# Replacements in a minibinder against peptide chain release factor 1

Target, peptide chain release factor 1 from Flavobacteriales (possibly a single domain): MSEALDPRIAKLKERIDAWKSKVEGFEKEYSSNEADAVYGRFDRVENMKKNVARLEEYFNEIQGKAGAEYIQISNQMEAYFISLDISEHKLPLNVLQQDPKGA

Starting design, a 63-residue minibinder: SLRELAERMIPRMREIVRENVEANARSMSDEEAEEMRQEMDEAMDSEAESLREEFAEAEEASS

Computed backbone of the complex, before any changes:
């Protein structure tokens, strides 16, 4: 176990932790809204949680990898990041999509 | 080569993304699901182009 992370590994951890926090926030928001349960938004958040868990597993697997193995695992991880990004953009989150930071 | 690795990885990445889009599509209207699939295709085309360029640069740097 490295006491200091490779900058590439540290960035992956930051991305995973950010998504984990964001998905937990979605779960809390959707679990308190009856219409969201009807439209199955909670099931989509559950799938996003599975993707975060898979990213954490890949993060453990990528430790100590180099060359082609590193590239292969990191690209698989990137596919899950893309999946999470698309899933977030397609959640009908009218409150979040109104950009409260702009108000 | 790194370029050959990139060409093999792109279809695997598309499949992972597609599986996740289809899992989300089960709780969407057919119209929303089709839009999500089109958004997936656009994102993966852009990502594939970026990965090919990135791996080509890495291959040159390592040779």
């Amino acid at each position: 176990m490295s006491e200091a992370l490779d900058p590439r590994i540290a960035k992956l951890k930051e991305r995973i932790d950010a998504w984990k926090s964001k998905v937990e926030g979605f779960e809390k928001e959707y679990s308190s809204n009856e219409a969201d349960a009807v439209y199955g938004r909670f099931d989509r958040v559950e799938n996003m949680k599975k993707n975060v868990a898979r990213l954490e597993e890949y993060f453990n697997e990528i430790q100590g990898k180099a060359g082609a193995e590193y590239i292969q695992i990191s690209n698989q991880m990137e596919a899950y990041f893309i999946s999470l990004d698309i899933s977030e953009h397609k959640l009908p989150l009218n409150v979040l999509q109104q950009d409260p930071k702009g108000a | 080569s790194l370029r050959e690795l990139a060409e093999r990885m792109i279809p695997r990445m598309r499949e992972i993304v597609r599986e996740n889009v289809e899992a989300n599509a089960r709780s969407m209207s057919d119209e929303e699901a089709e839009e999500m699939r089109q958004e997936m295709d656009e994102a993966m085309d852009s990502e594939a182009e970026s990965l090919r360029e990135e791996f080509a640069e890495a291959e040159e740097a390592s040779s």

The site was a helical surface of the target. The binder's first helix ran from target Ala68 and Ile71, past Ala79 and Tyr80, to a polar patch containing Arg44, Asn47 and Ser87. Its second helix lay against target Ile82, Ile86 and Lys90. All structures and changes in binding described here were computed, not measured.

## Trial 1: I16L

Introduced into the starting design, I16L produced a predicted loss in binding. Binder Ile16 had rested against target Gln76, Ala79 and Tyr80, whereas the leucine variant could not be placed reliably. The two side chains are equally large but branch differently, which suggested that shape mattered here.

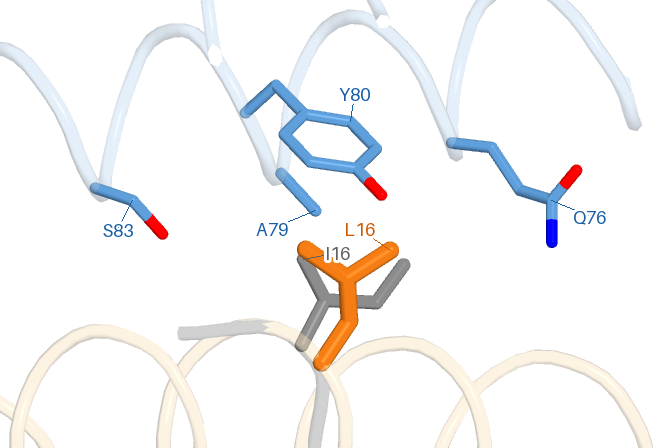
I16L beside target Gln76, Ala79, Tyr80 and Ser83, with the old side chain gray, the new one orange and target residues blue. Each close-up shows one of several predicted models, with close polar atoms joined by dashes; some don't hold up in repeat predictions, and the text doesn't count them.

## Trial 2: L5P, A43L and M44T

The variant with L5P, A43L and M44T was predicted to bind worse. Binder Leu5 had contacted target Ala68 and Ile71, Ala43 had grazed Ile86, and Met44 had leaned on Ile82. No dependable complex emerged. Proline can disrupt a helix and threonine offers less nonpolar surface than methionine, but neither effect was isolated.

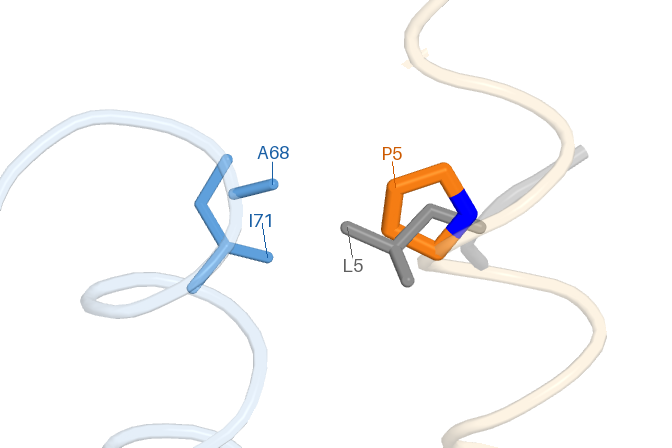
L5P near target Ala68 and Ile71, with the variant overlaid on the earlier design's pose.

## Trial 3: N24D

Per the model, N24D greatly boosted affinity, and it was carried forward. Like the asparagine, binder Asp24 lay against target Arg44 and hydrogen-bonded to Ser87. Elsewhere, binder Val21 reached target Ile86, while Phe55 left Ile71. The replacement plausibly brought negative charge near the arginine without disturbing the fit, although no salt bridge appeared.

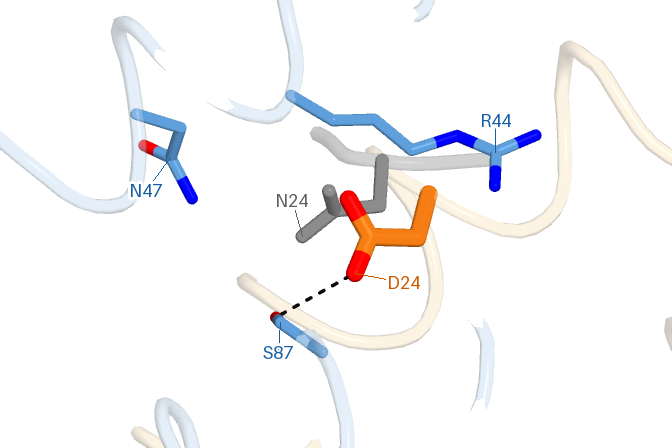
N24D with target Arg44, Asn47 and Ser87.

## Trial 4: M13A, D24N and E39Y

The affinity computed for M13A, D24N and E39Y together trailed far behind that of the best design so far. Binder Met13 had covered target Asn75, Glu78 and Ala79, while Glu39 had hydrogen-bonded to His89 and formed a salt bridge with Lys90. The variant's position on the target was uncertain. Undoing N24D probably contributed, and the smaller side chain at 13 and lost charge at 39 may have added to the cost.

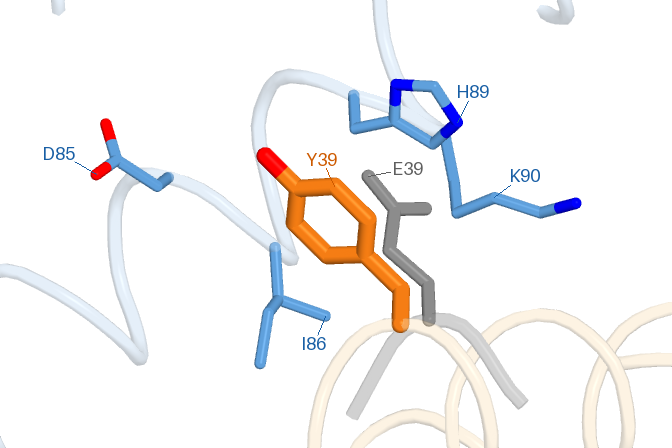
E39Y with target Asp85, Ile86, His89 and Lys90.

## Trial 5: D24E

Taken alone, D24E was expected to bind far less tightly than the best design so far. Binder Glu24 kept the contacts with target Arg44 and Ser87 and added a hydrogen bond to Asn47. However, binder Ser27 lost its hydrogen bond to target Arg44, and Leu5 left Ala68. Since the charge was unchanged, the extra length had probably shifted the helix.

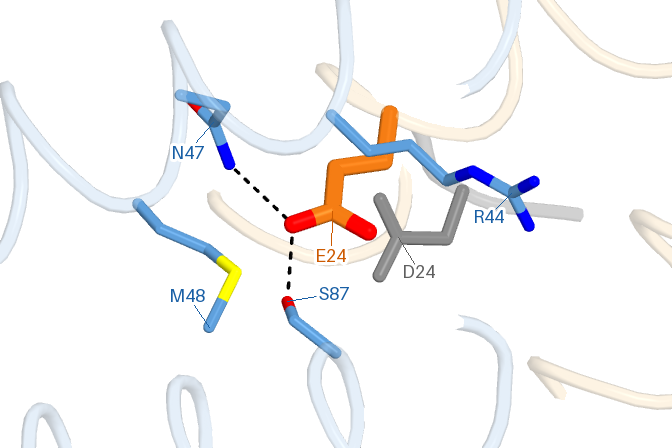
D24E with target Arg44, Asn47, Met48 and Ser87.

## Trial 6: M9Y and E39S

Introduced into the best design so far, M9Y and E39S produced a large predicted loss in binding, with no trustworthy pose. Binder Met9 had lain against target Gln72 and Asn75, where a rigid ring may have fitted poorly. Serine at binder position 39 could not reproduce the salt bridge to target Lys90. Either replacement could have been responsible.

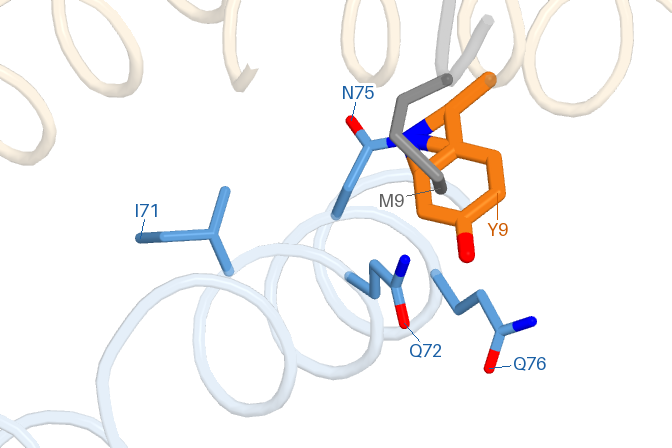
M9Y with target Ile71, Gln72, Asn75 and Gln76.

## Trial 7: I16T, A23T and E47R

The variant with I16T, A23T and E47R was predicted to bind better, and all three were kept. Binder Thr16 stayed against target Ala79 and Tyr80, and Thr23 reached target Asn47, where alanine had made no steady contact. Binder Glu47 had sat near the like-charged target Glu78; Arg47 instead packed against it, stayed on Ile82 and hydrogen-bonded to Asn75.

Binder Glu54 also engaged target Ile71 and Asn75, and Ala43 reached Ile82, while Leu5 lost its contacts and Met13 left Glu78. Relief of charge repulsion was a plausible explanation, but no replacement could be credited individually.

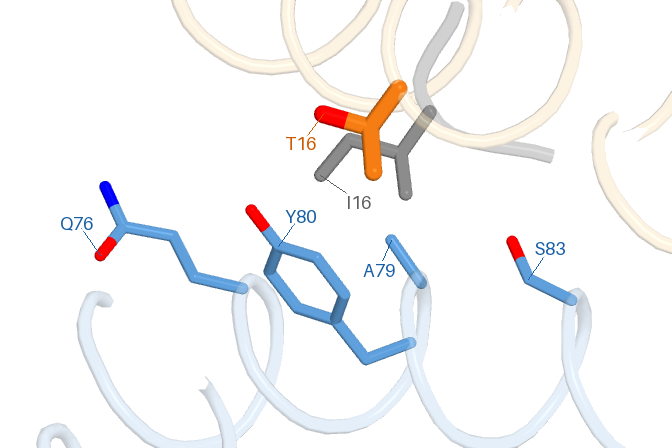
I16T with target Gln76, Ala79, Tyr80 and Ser83.

## Trial 8: M13S and E35D

Per the model, M13S with E35D lowered affinity. Binder Ser13 traded methionine's packing on target Asn75 and Ala79 for hydrogen bonds to Asn75 and Gln76. Binder Asp35 preserved the salt bridge to target Lys90, but Glu54 lost Ile71 and Asn75. The new hydrogen bonds may have been poor compensation for nonpolar cover.

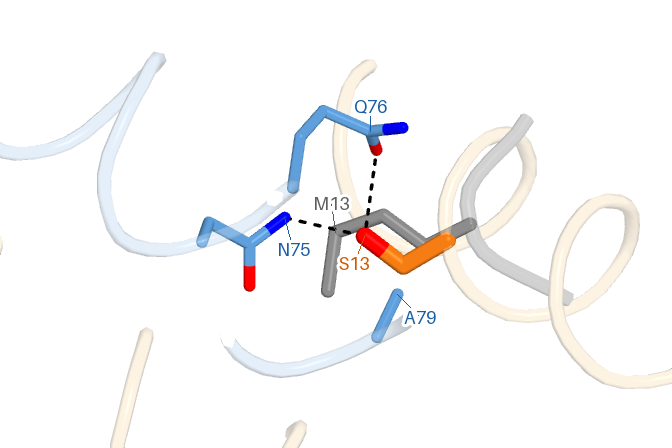
M13S with target Asn75, Gln76 and Ala79.

## Trial 9: M13S, E35D and M40G

The affinity predicted for M13S, E35D and M40G also trailed that of the best design so far. Binder Ser13 now hydrogen-bonded to the backbone of target Asn75, Asp35 still paired with Lys90, and Gly40, like the methionine, only skimmed Ile86. The binder's N-terminal end gained contacts, while its Ala43 and Met44 left target Ile82. Because the other two replacements had already lost ground together, glycine's share was unclear.

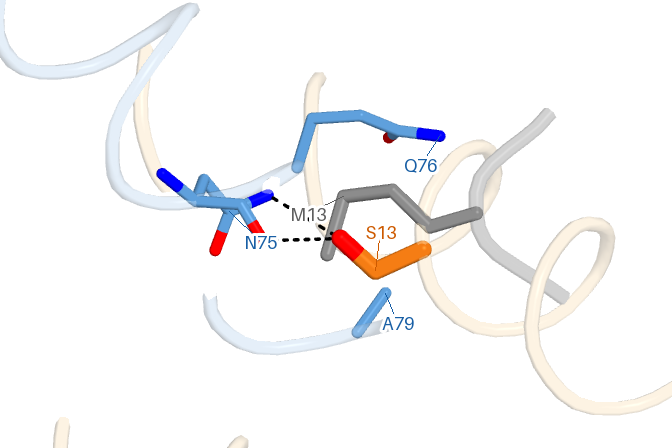
M13S in the triple variant, with target Asn75, Gln76 and Ala79.

## Trial 10: V17M and R47S

Taken together, V17M and R47S were expected to weaken binding greatly, and the complex could not be modelled with confidence. Binder Val17 had fitted against target Ala79 and Ile82, where methionine may have been too long. Serine at binder position 47 lacked arginine's charge and its reach toward target Asn75 and Glu78.

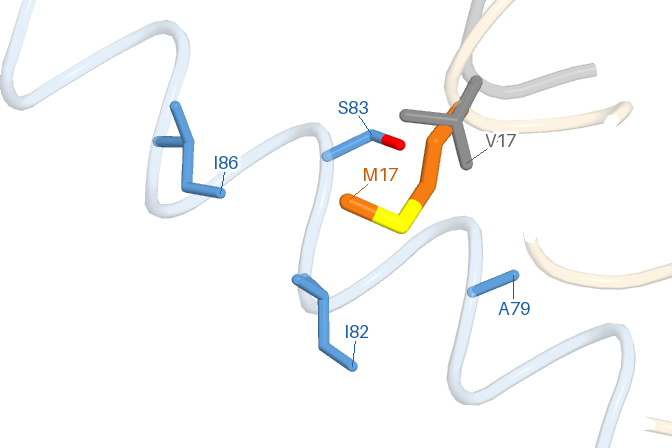
V17M with target Ala79, Ile82, Ser83 and Ile86.

## Trial 11: T16M, V17H and V21M

Introduced into the best design so far, T16M, V17H and V21M produced a large predicted loss in binding. The compact binder residues they replaced had lined target Ala79, Tyr80, Ile82 and Ile86. No reliable pose remained, perhaps because the larger side chains crowded closely packed helices.

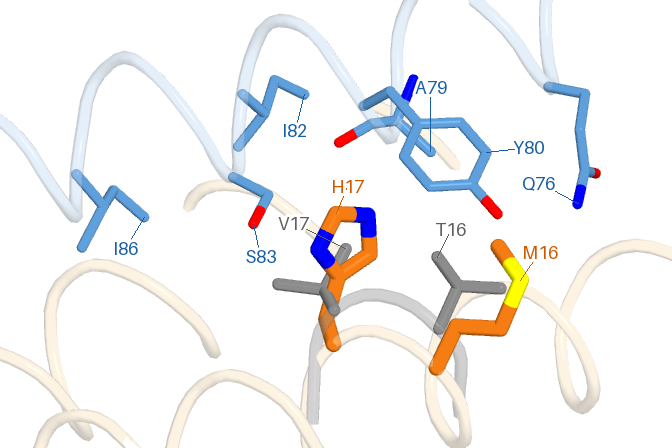
V17H and T16M with target Gln76, Ala79, Tyr80, Ile82, Ser83 and Ile86.

## Trial 12: M9N

The M9N variant was predicted to bind far worse. Binder Asn9 still touched target Gln72, and Thr16 gained a hydrogen bond to Gln76. In the binder's second helix, however, Ala43 and Met44 left target Ile82, and Glu54 left Ile71. The local contacts did not explain the loss; flexible, nonpolar methionine may have helped seat both helices.

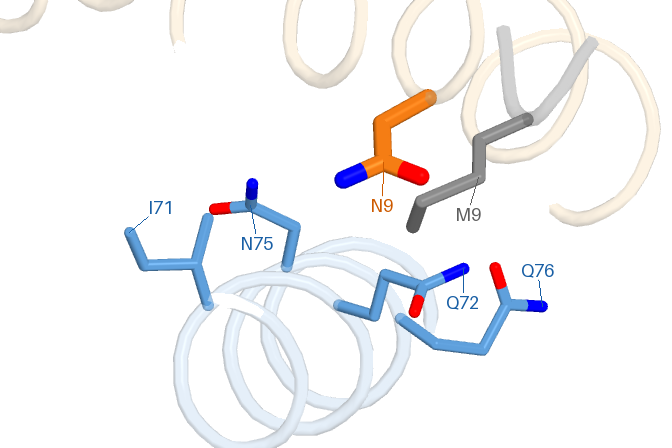
M9N with target Ile71, Gln72, Asn75 and Gln76.

## Trial 13: E35K, E54Y and A58L

Per the model, E35K, E54Y and A58L sharply lowered affinity, leaving the binder's placement uncertain. Binder Lys35 put a positive charge where glutamate had paired with target Lys90. Tyr54 replaced a glutamate that had engaged target Ile71 and Asn75, and Leu58 added bulk where alanine had just brushed Ile71. Repulsion and crowding were both possible causes.

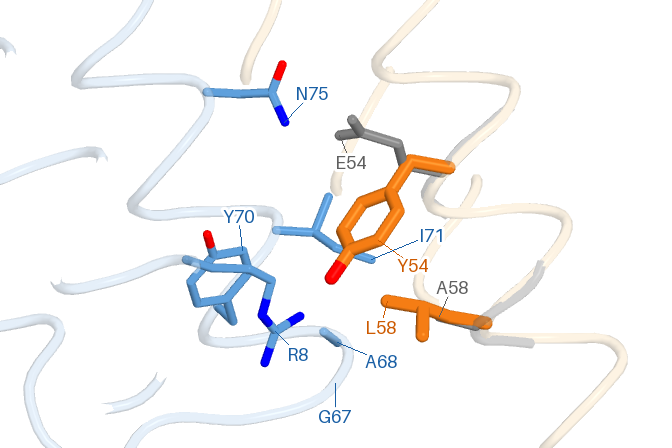
E54Y and A58L, overlaid on the earlier design's pose, with target Arg8, Gly67, Ala68, Tyr70, Ile71 and Asn75.

## Trial 14: T16V and E54L

The affinity computed for T16V with E54L fell far below that of the best design so far. Binder Val16 packed against target Ala79 and Tyr80 as threonine had, but Leu54 kept neither glutamate's contact with Ile71 nor its hydrogen bond to Asn75. Binder Ala43 and Met44 also left target Ile82. This pointed toward position 54, though losing threonine's hydroxyl may also have mattered.

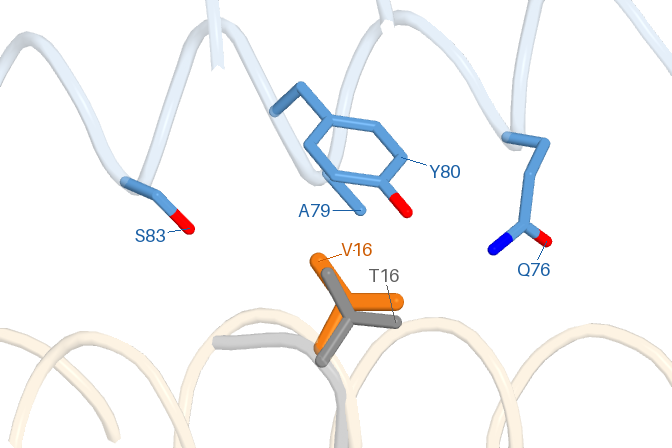
T16V with target Gln76, Ala79, Tyr80 and Ser83.

## Trial 15: E32D

Taken alone, E32D was expected to bind about as tightly as the best design so far, and it was not kept. Binder Glu32 had only grazed target Lys90, and Asp32 made no lasting contact, consistent with a peripheral position.

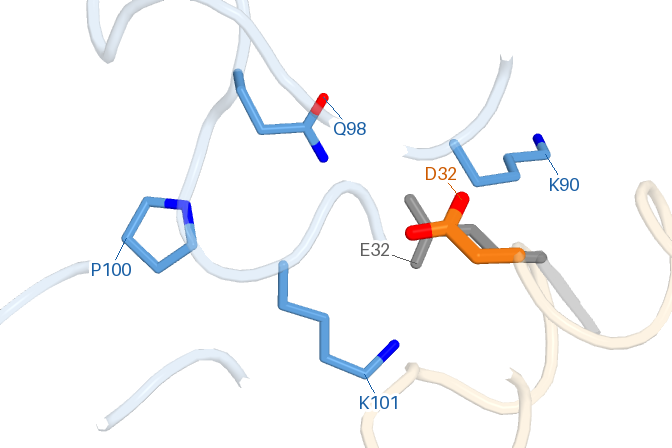
E32D with target Lys90, Gln98, Pro100 and Lys101.

## Trial 16: E32D and F55A

Introduced into the best design so far, E32D and F55A produced a predicted gain in binding, and both were kept. Binder Asp32 just brushed target Lys90. Binder Phe55 had contacted target Ala68, Ile71 and Gln72, whereas Ala55 made no steady contact. Meanwhile, binder Leu5 regained target Ala68, Thr16 hydrogen-bonded to Gln76, and Ala43 left Ile82. As E32D alone had been neutral, F55A was the likely cause, perhaps because removing the ring let the first helix settle.

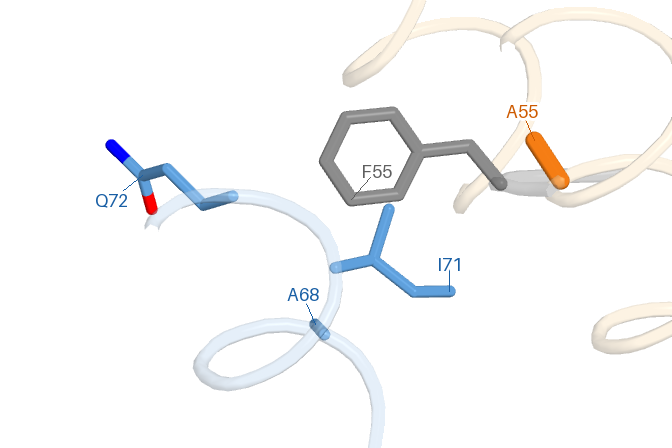
F55A with target Ala68, Ile71 and Gln72.

## The final design

The best design overall carried I16T, A23T, N24D, E32D, E47R and F55A: SLRELAERMIPRMRETVRENVETDARSMSDEDAEEMRQEMDEAMDSRAESLREEAAEAEEASS

It was predicted to bind far better than the starting design, with a confidently modelled interface.

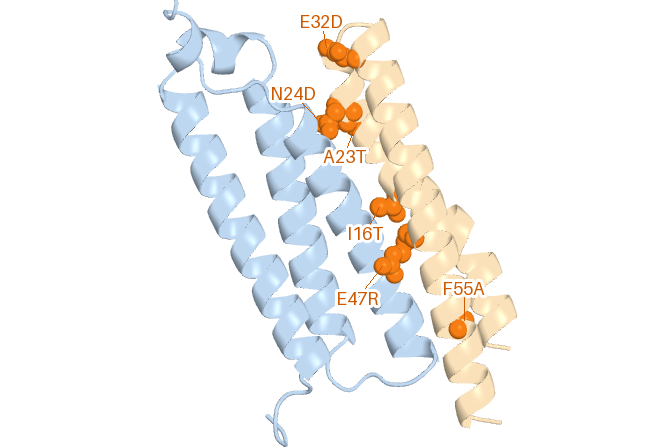
The final complex, with the target pale blue, the binder pale orange and side chains that differ from the start as orange spheres.

## What the target wants from a binder

The predictions favored compact side chains at binder positions 16, 17 and 21, against target Ala79, Tyr80, Ile82 and Ile86, flanked by methionines at 9 and 13. At the polar patch, binder Asn20 hydrogen-bonded to target Asn47, Asn51 and Ser83, and Thr23 lay against Asn47. The clearest preference was for aspartate at binder position 24, beside target Ser87, over both asparagine and glutamate.

In the binder's second helix, the favored designs had acidic residues at 35 and 39 for target Lys90, methionines at 36 and 44 against Ile86 and Ile82, arginine at 47 beside Glu78, and glutamate at 54 for Asn75. Alanine was preferred to phenylalanine at 55.

Single replacements argued against leucine at binder position 16, asparagine at 9 and glutamate at 24. Combined replacements argued less directly against added bulk at 16, 17 and 21, small residues at 13, and loss of the acids facing target Lys90. Extra contacts did not reliably improve predicted binding; side-chain length and charge appeared to matter more.